# Reshaping a minibinder against holo-[acyl-carrier-protein] synthase

A histidine, its ring able both to pack and to form hydrogen bonds, sat at one end of a site built largely of β-strands. The target was holo-[acyl-carrier-protein] synthase from the Terrabacteria group.

Target sequence: MIKGIGLDIVEINRLAHVLSRQPRLPERILTLNEQDIFHALSEKRQLEFLAGRFAAKEAFAKAYGTGIGRHLSFHDIEIQKDEHGKPFIKSEKTKDDQVHVSITHTKEYAAAQVLIERLSS

Starting binder sequence: SGELEKELEELLKDPRGSEKAKLIAEKMFDMLQIAHENGINLQKVAKYQKANIEEYKKKMSPKEAEFLDKVEEFLEKVAERLEKQ

The two are predicted to dock like this:
């Protein structure tokens, strides 16, 4: 049973402007594990990584149905990669669900779609 | 199949589509394939995708909105053809 589907598109230059004024932005969006990966990247790849994770987490929040807020934080959502480099989402909020994610980057945008599927209970 | 991917490539050549609108098409196509691989109801996926596209159309130019109408038609076609496989 489909619980929800969300899509989000992030303009990378707009995110860069926010980051320049809010240097703590990565800490606000990324989990500790994701921050470790982020800090190992070049500045250009850091921006692309942050944009992709932000788009994926916003898409997840839309699929979850609450948006980011009191019931769901950015830190509740972690994007990891499997053995083939395919992204997946880990969250205690969806421990009983199957979550599907697709992330794409271009020069100007990062885009993500998330589908949350309720496993039968 | 590779046929649907070629049809997507042709859709993405439409000059009415901005980069943002083309990303919507690509992500939604990918999600239909993911949903199919996982046995998820594709008609329900397409219904959610249509609702999402209609929200984006409100924020786009008339030409981009026309392109997104074609995207909706394409995604419904993809869902139908994948279910017959």
């Amino acid at each position: 049973m489909i619980k929800g589907i969300g899509l989000d598109i992030v303009e990378i230059n707009r995110l860069a402007h926010v980051l320049s004024r809010q240097p703590r932005l990565p800490e606000r969006i990324l989990t500790l594990n994701e921050q470790d990966i982020f800090h190992a990247l070049s500045e250009k790849r850091q921006l692309e990584f942050l944009a992709g994770r932000f788009a994926a987490k916003e898409a997840f929040a839309k699929a979850y149905g609450t948006g980011i807020g009191r019931h769901l934080s950015f830190h509740d959502i972690e994007i990891q990669k499997d053995e083939h480099g395919k992204p997946f989402i880990k969250s205690e909020k969806t421990k009983d669900d199957q979550v599907h994610v697709s992330i794409t980057h271009t020069k100007e945008y990062a885009a993500a779609q998330v589908l949350i599927e309720r496993l039968s209970s | 199949s590779g046929e649907l991917e070629k049809e997507l490539e042709e859709l993405l050549k439409d000059p009415r589509g901005s980069e943002k609108a083309k990303l919507i098409a690509e992500k939604m196509f990918d999600m239909l394939q993911i949903a199919h691989e996982n046995g998820i109801n594709l008609q329900k996926v397409a219904k959610y995708q249509k609702a999402n596209i209609e929200e984006y159309k409100k924020k786009m130019s008339p030409k981009e909105a026309e392109f997104l109408d074609k995207v909706e038609e394409f995604l419904e076609k993809v869902a139908e053809r994948l279910e017959k496989q």

All structures and binding effects described here, however plausible, were computed rather than measured. The 85-residue binder met the site through helices 2 and 3 and their connecting loop. Each trial changed the parent, meaning the best binder so far, and only improvements were carried forward.

## Trial 1: Ile34Lys + Tyr48Glu

Variant Ile34Lys + Tyr48Glu was predicted to be a far poorer binder. On helix 2, Lys34 traded packing against target His100 for a hydrogen bond to the target's Val101 backbone. On helix 3, Tyr48 had covered target Ile2, Gly4 and Ile5, whereas glutamate reached only Ile5, which binder Val45 no longer touched. Replacing packing surface with charge was probably costly, though neither change was isolated.

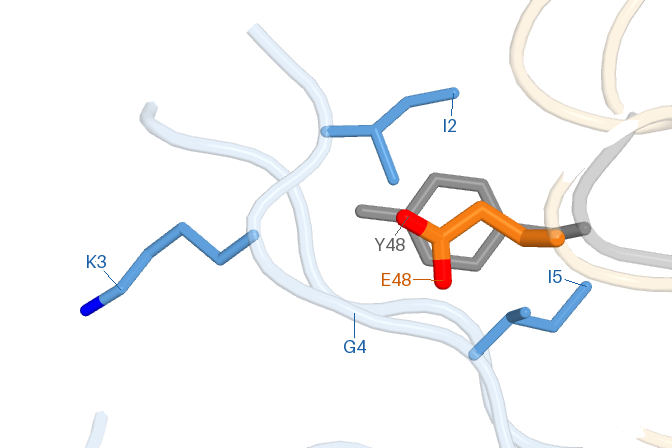
Tyr48Glu beside target Ile2, Gly4 and Ile5, with the old side chain gray, the new one orange and target residues blue. These views use one predicted model apiece and draw its polar contacts as dashes; only those that persist from model to model count as bonds in the text.

## Trial 2: Lys20Val + Glu26Trp + Asp30Tyr

For Lys20Val + Glu26Trp + Asp30Tyr, all on helix 2, the computed verdict was neutral. Val20 kept the lysine's contact with target Tyr109 but lost target Ile9. Neither new aromatic ring settled against the target, so their bulk apparently added little.

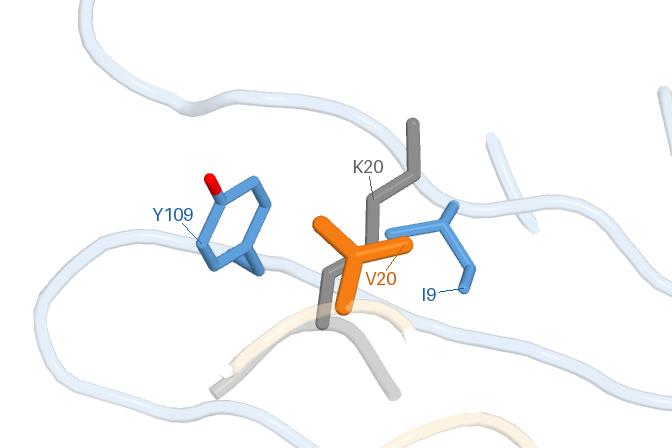
Lys20Val beside target Ile9 and Tyr109.

## Trial 3: Glu26Ile + Asn52Leu

With Glu26Ile + Asn52Leu present, the binder's hold was expected to tighten, and both changes were kept. On helix 3, Asn52 had only grazed the target, whereas leucine packed against target Ile5. Position 26 made no stable contact before or after. The new hydrophobic pairing was therefore the likelier explanation, but it was not tested alone.

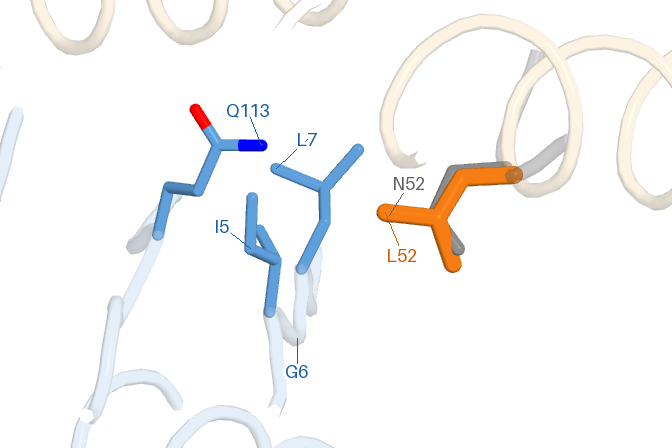
Asn52Leu beside target Ile5, Gly6, Leu7 and Gln113.

## Trial 4: Glu19Pro + Met31Ile

Relative to the parent, Glu19Pro + Met31Ile weakened the modelled association. On helix 2, Pro19 gave up a hydrogen bond to target Thr106 and most contact with target Glu108 and Tyr109. The flexible Met31 had spanned target His100, Gln113, Val114 and Leu115, while the shorter, branched isoleucine retained only Gln113. Either loss could have accounted for the decline.

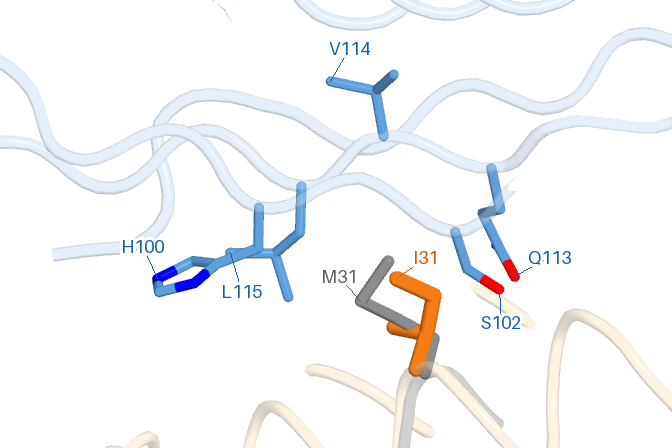
Met31Ile beside target His100, Gln113, Val114 and Leu115.

## Trial 5: Asp30Thr + Lys44Met + Gln49Ala

The mutant Asp30Thr + Lys44Met + Gln49Ala was classed as neutral in predicted affinity. Asp30 had skimmed target Ser102, and threonine instead rested against target Gln113. Positions 44 and 49 on helix 3 stayed marginal. Binder Lys27 gained a hydrogen bond to Gln113 while binder Met31 lost some packing, so gains and losses may have cancelled.

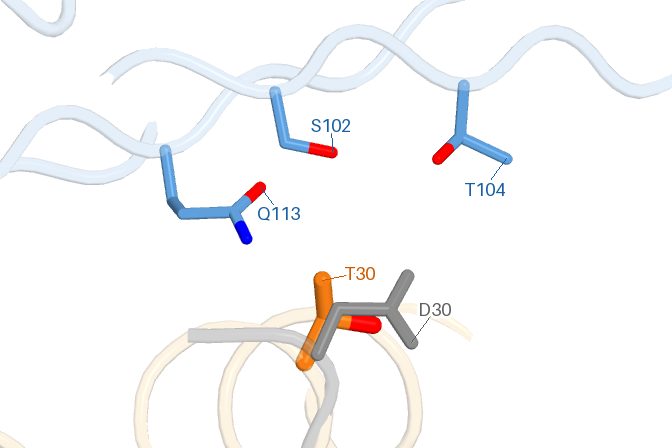
Asp30Thr beside target Ser102, Thr104 and Gln113.

## Trial 6: Tyr48Arg

Variant Tyr48Arg was modelled as roughly equivalent to the parent. Arginine lost the contact with target Gly4 but still lay against target Ile2 and Ile5, adding a hydrogen bond to the Ile2 backbone. Its long aliphatic stem probably stood in for the ring.

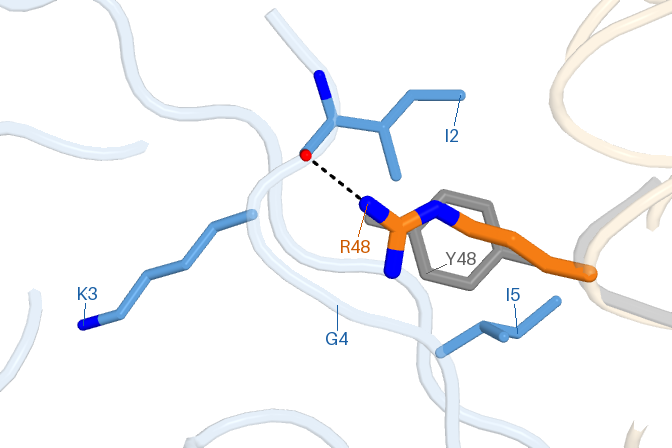
Tyr48Arg beside target Ile2, Lys3, Gly4 and Ile5.

## Trial 7: Tyr48Phe

For Tyr48Phe, the predicted verdict was neutral. Phenylalanine also preserved the packing against target Ile2 and Ile5 without Gly4, suggesting that the tyrosine hydroxyl contributed little.

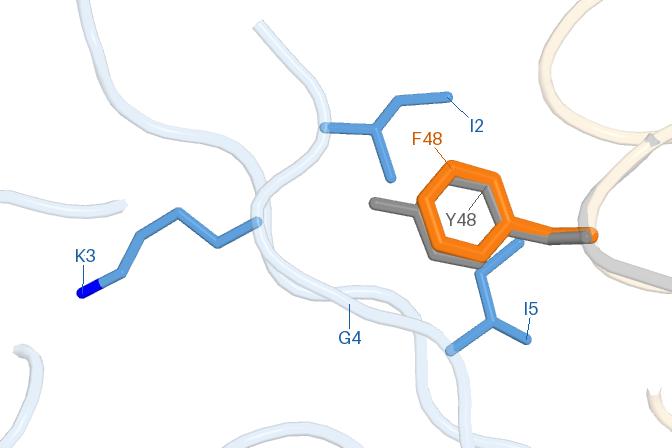
Tyr48Phe beside target Ile2, Lys3, Gly4 and Ile5.

## Trial 8: Tyr56Phe

With Tyr56Phe in place, the binder's grip was expected to stay about the same. Removing the hydroxyl from this helix 3 residue eliminated a hydrogen bond to the backbone of target Leu7. The ring still leaned on Leu7, and binder Met28 joined it there, perhaps compensating.

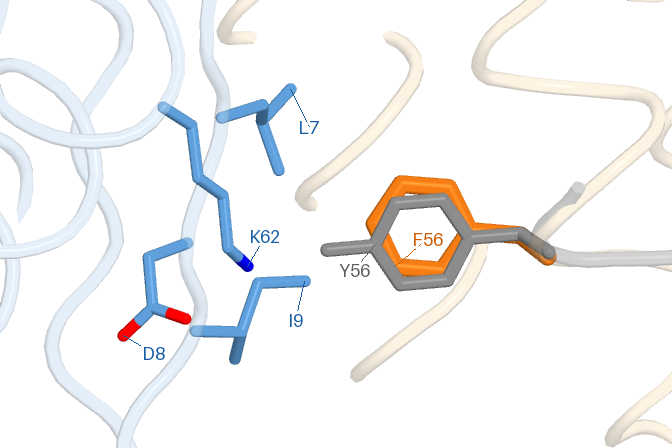
Tyr56Phe beside target Leu7, Asp8, Ile9 and Lys62.

## Trial 9: Lys27Val

Compared with the parent, Lys27Val strengthened the predicted association and was carried forward. From helix 2, lysine had hydrogen-bonded to target Ser102 and Thr104. Valine instead nestled against target Ser102, Ala112 and Gln113, while binder Asp30 took up a hydrogen bond to Ser102. A compact nonpolar group plausibly filled this spot without the cost of stripping water from a charged amine.

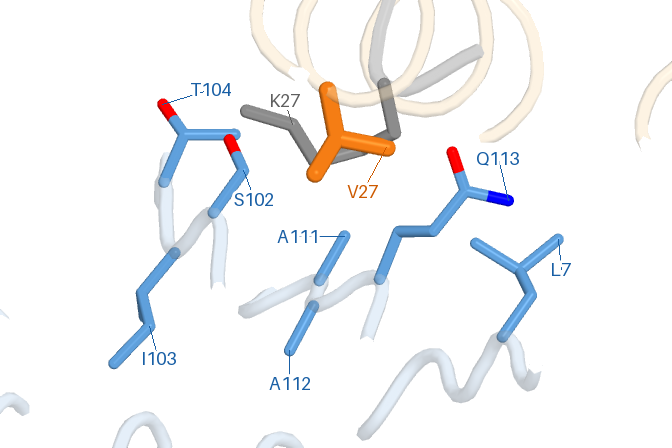
Lys27Val beside target Ser102, Thr104, Ala112 and Gln113.

## Trial 10: Lys20Glu + Glu37Gly

The mutant Lys20Glu + Glu37Gly was computed to be affinity-neutral. Glu20 touched target Ile9 and Tyr109 as lysine had, suggesting that the sign of the charge mattered little there. Position 37 on helix 2 had no lasting target contact in either form.

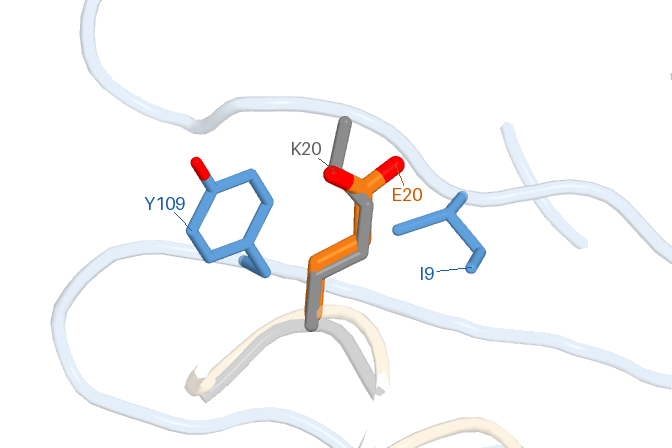
Lys20Glu beside target Ile9 and Tyr109.

## Trial 11: Asn38Leu

Variant Asn38Leu behaved in prediction as a severely compromised binder. Both side chains, near the end of helix 2, packed against target His100. Binder Val45 lost target Leu115, while binder Leu52 gained target Ile5. These small shifts did not explain so large a loss. Asparagine may have supported the turn into the loop, as it often does at helix ends.

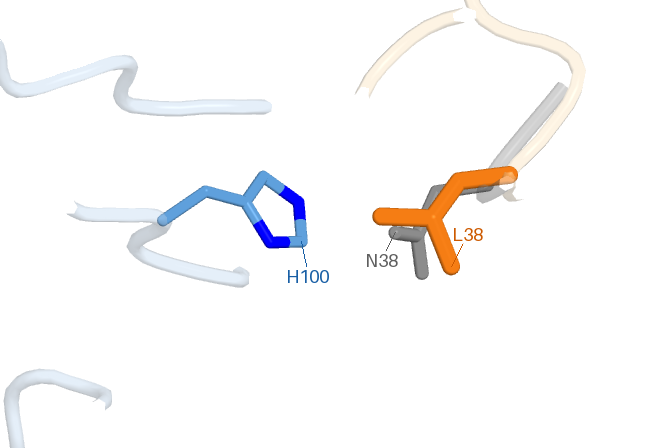
Asn38Leu beside target His100.

## Trial 12: Leu23Arg + Asp30Asn + Tyr56Val

For Leu23Arg + Asp30Asn + Tyr56Val, the modelled verdict was no clear gain or loss. On helix 2, Leu23 had contacted target His105, Thr106, Tyr109 and Ala111; arginine kept Thr106 and hydrogen-bonded to target Thr104. Asn30 lost the bond to target Ser102, and Val56 scarcely reached target Leu7. New contacts, including a bond from the binder's Val27 backbone to Ser102, may have offset these losses.

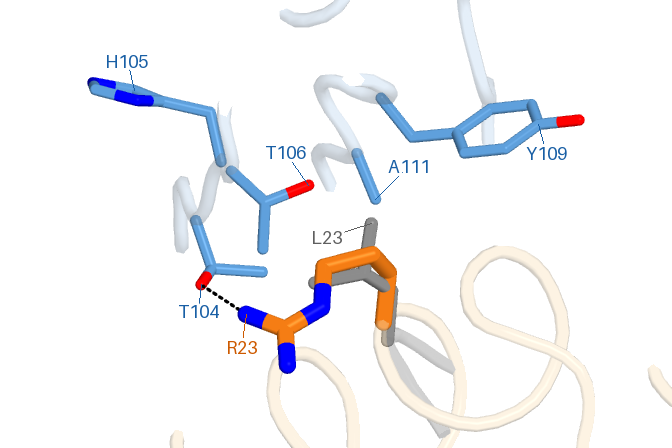
Leu23Arg beside target Thr104, His105, Thr106, Tyr109 and Ala111.

## Trial 13: Val27Ala

With Val27Ala present, the binder's hold was predicted to loosen, so valine stayed. Valine had fitted against target Ser102, Ala112 and Gln113, whereas alanine merely brushed Ser102 and Gln113. A lone methyl group was apparently too small to fill the space.

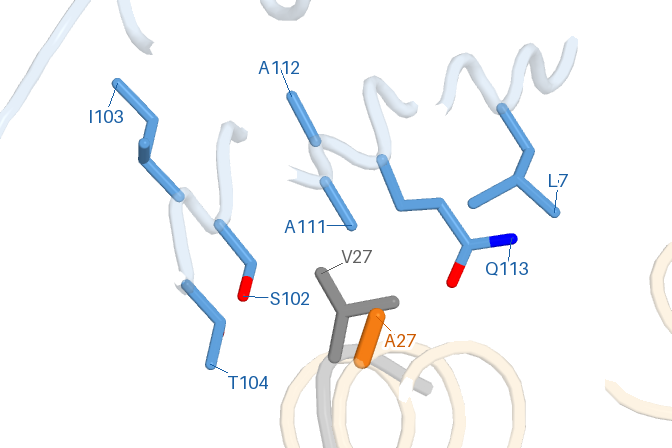
Val27Ala beside target Ser102, Ala112 and Gln113.

## Trial 14: Ile24Met + Tyr56Arg

Relative to the parent, Ile24Met + Tyr56Arg left the computed association essentially unaltered. Position 24 on helix 2 shifted from target Ile9 to target Leu7. Arg56 kept Leu7, lost Ile9 and approached the like charge of target Lys62. This region seemed tolerant of rearrangement.

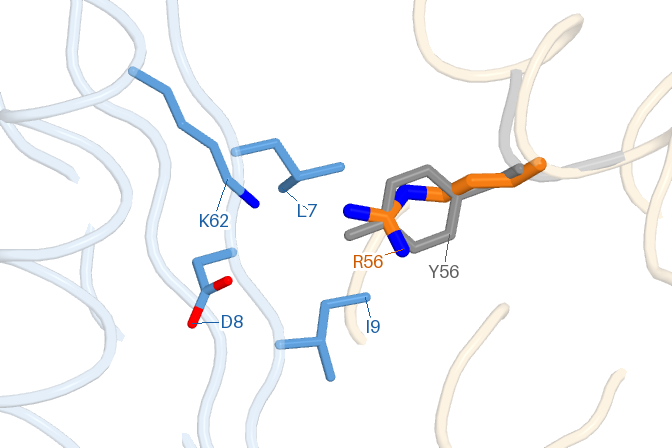
Tyr56Arg beside target Leu7, Ile9 and Lys62.

## Trial 15: Leu23Ile + Tyr48Leu + Leu52Ile

The mutant Leu23Ile + Tyr48Leu + Leu52Ile was predicted to be affinity-enhancing and became the parent. Ile23 retained the leucine's partners and added target Ile9, Thr104 and Ala110. Leu48 maintained contact with target Ile2 and Ile5, and Ile52 packed against target Ile5 and Leu7, which Leu52 had only skimmed in the parent. Binder Glu19 also gained a hydrogen bond to the target's Glu108 backbone. Better shape matching seemed likely, but no single change could be credited.

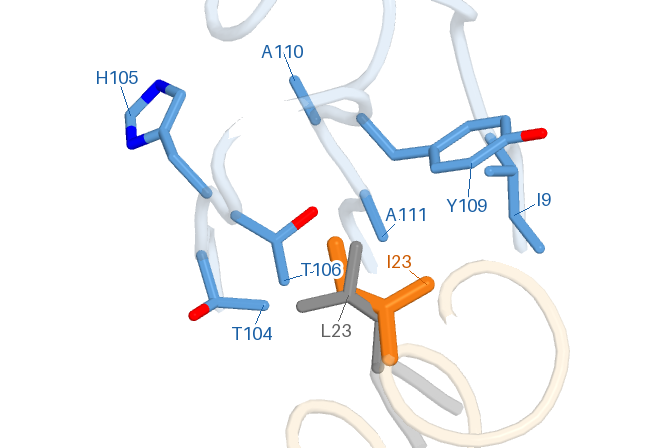
Leu23Ile beside target Ile9, Thr104, Tyr109 and Ala110.

## Trial 16: Lys20Asp

Variant Lys20Asp was expected to bind about as well as the parent. The shorter aspartate kept target Tyr109 but lost target Ile9, and binder Glu19 lost its bond to the target's Glu108 backbone. Neither contact appeared essential.

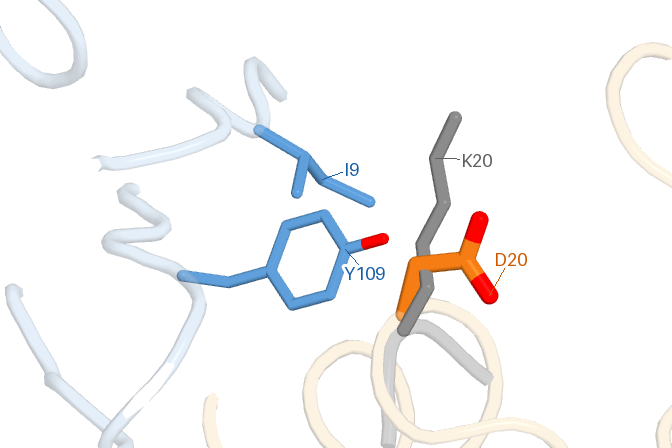
Lys20Asp beside target Ile9 and Tyr109.

## The final design and the target's preferences

The best design came from trial 15 and was predicted to bind far better than the start, from which it differed by Leu23Ile + Glu26Ile + Lys27Val + Tyr48Leu + Asn52Ile.

Final binder sequence: SGELEKELEELLKDPRGSEKAKIIAIVMFDMLQIAHENGINLQKVAKLQKAIIEEYKKKMSPKEAEFLDKVEEFLEKVAERLEKQ

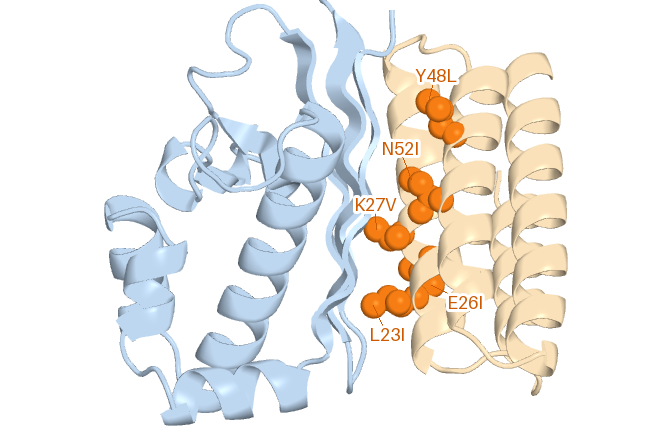
The final complex, with the target pale blue, the binder pale orange and side chains that differ from the start as orange spheres.

The predictions favored closely fitting aliphatic side chains across the target's strands. The clearest case was binder position 27, near target Ser102 and Ala112, where valine surpassed both lysine and alanine. Isoleucines at binder positions 23, 26 and 52 were favored only as parts of combined changes. Binder position 48 accepted aromatic, aliphatic or arginine side chains that reached both target Ile2 and Ile5, while binder positions 20, 30 and 56 were permissive.

Around target His100, the predictions favored retaining binder Met31, Ile34 and Asn38, although only Asn38 was tested alone. They argued against leucine at 38, alanine at 27, and the pairs Ile34Lys + Tyr48Glu and Glu19Pro + Met31Ile, both of which gave up packing against the target.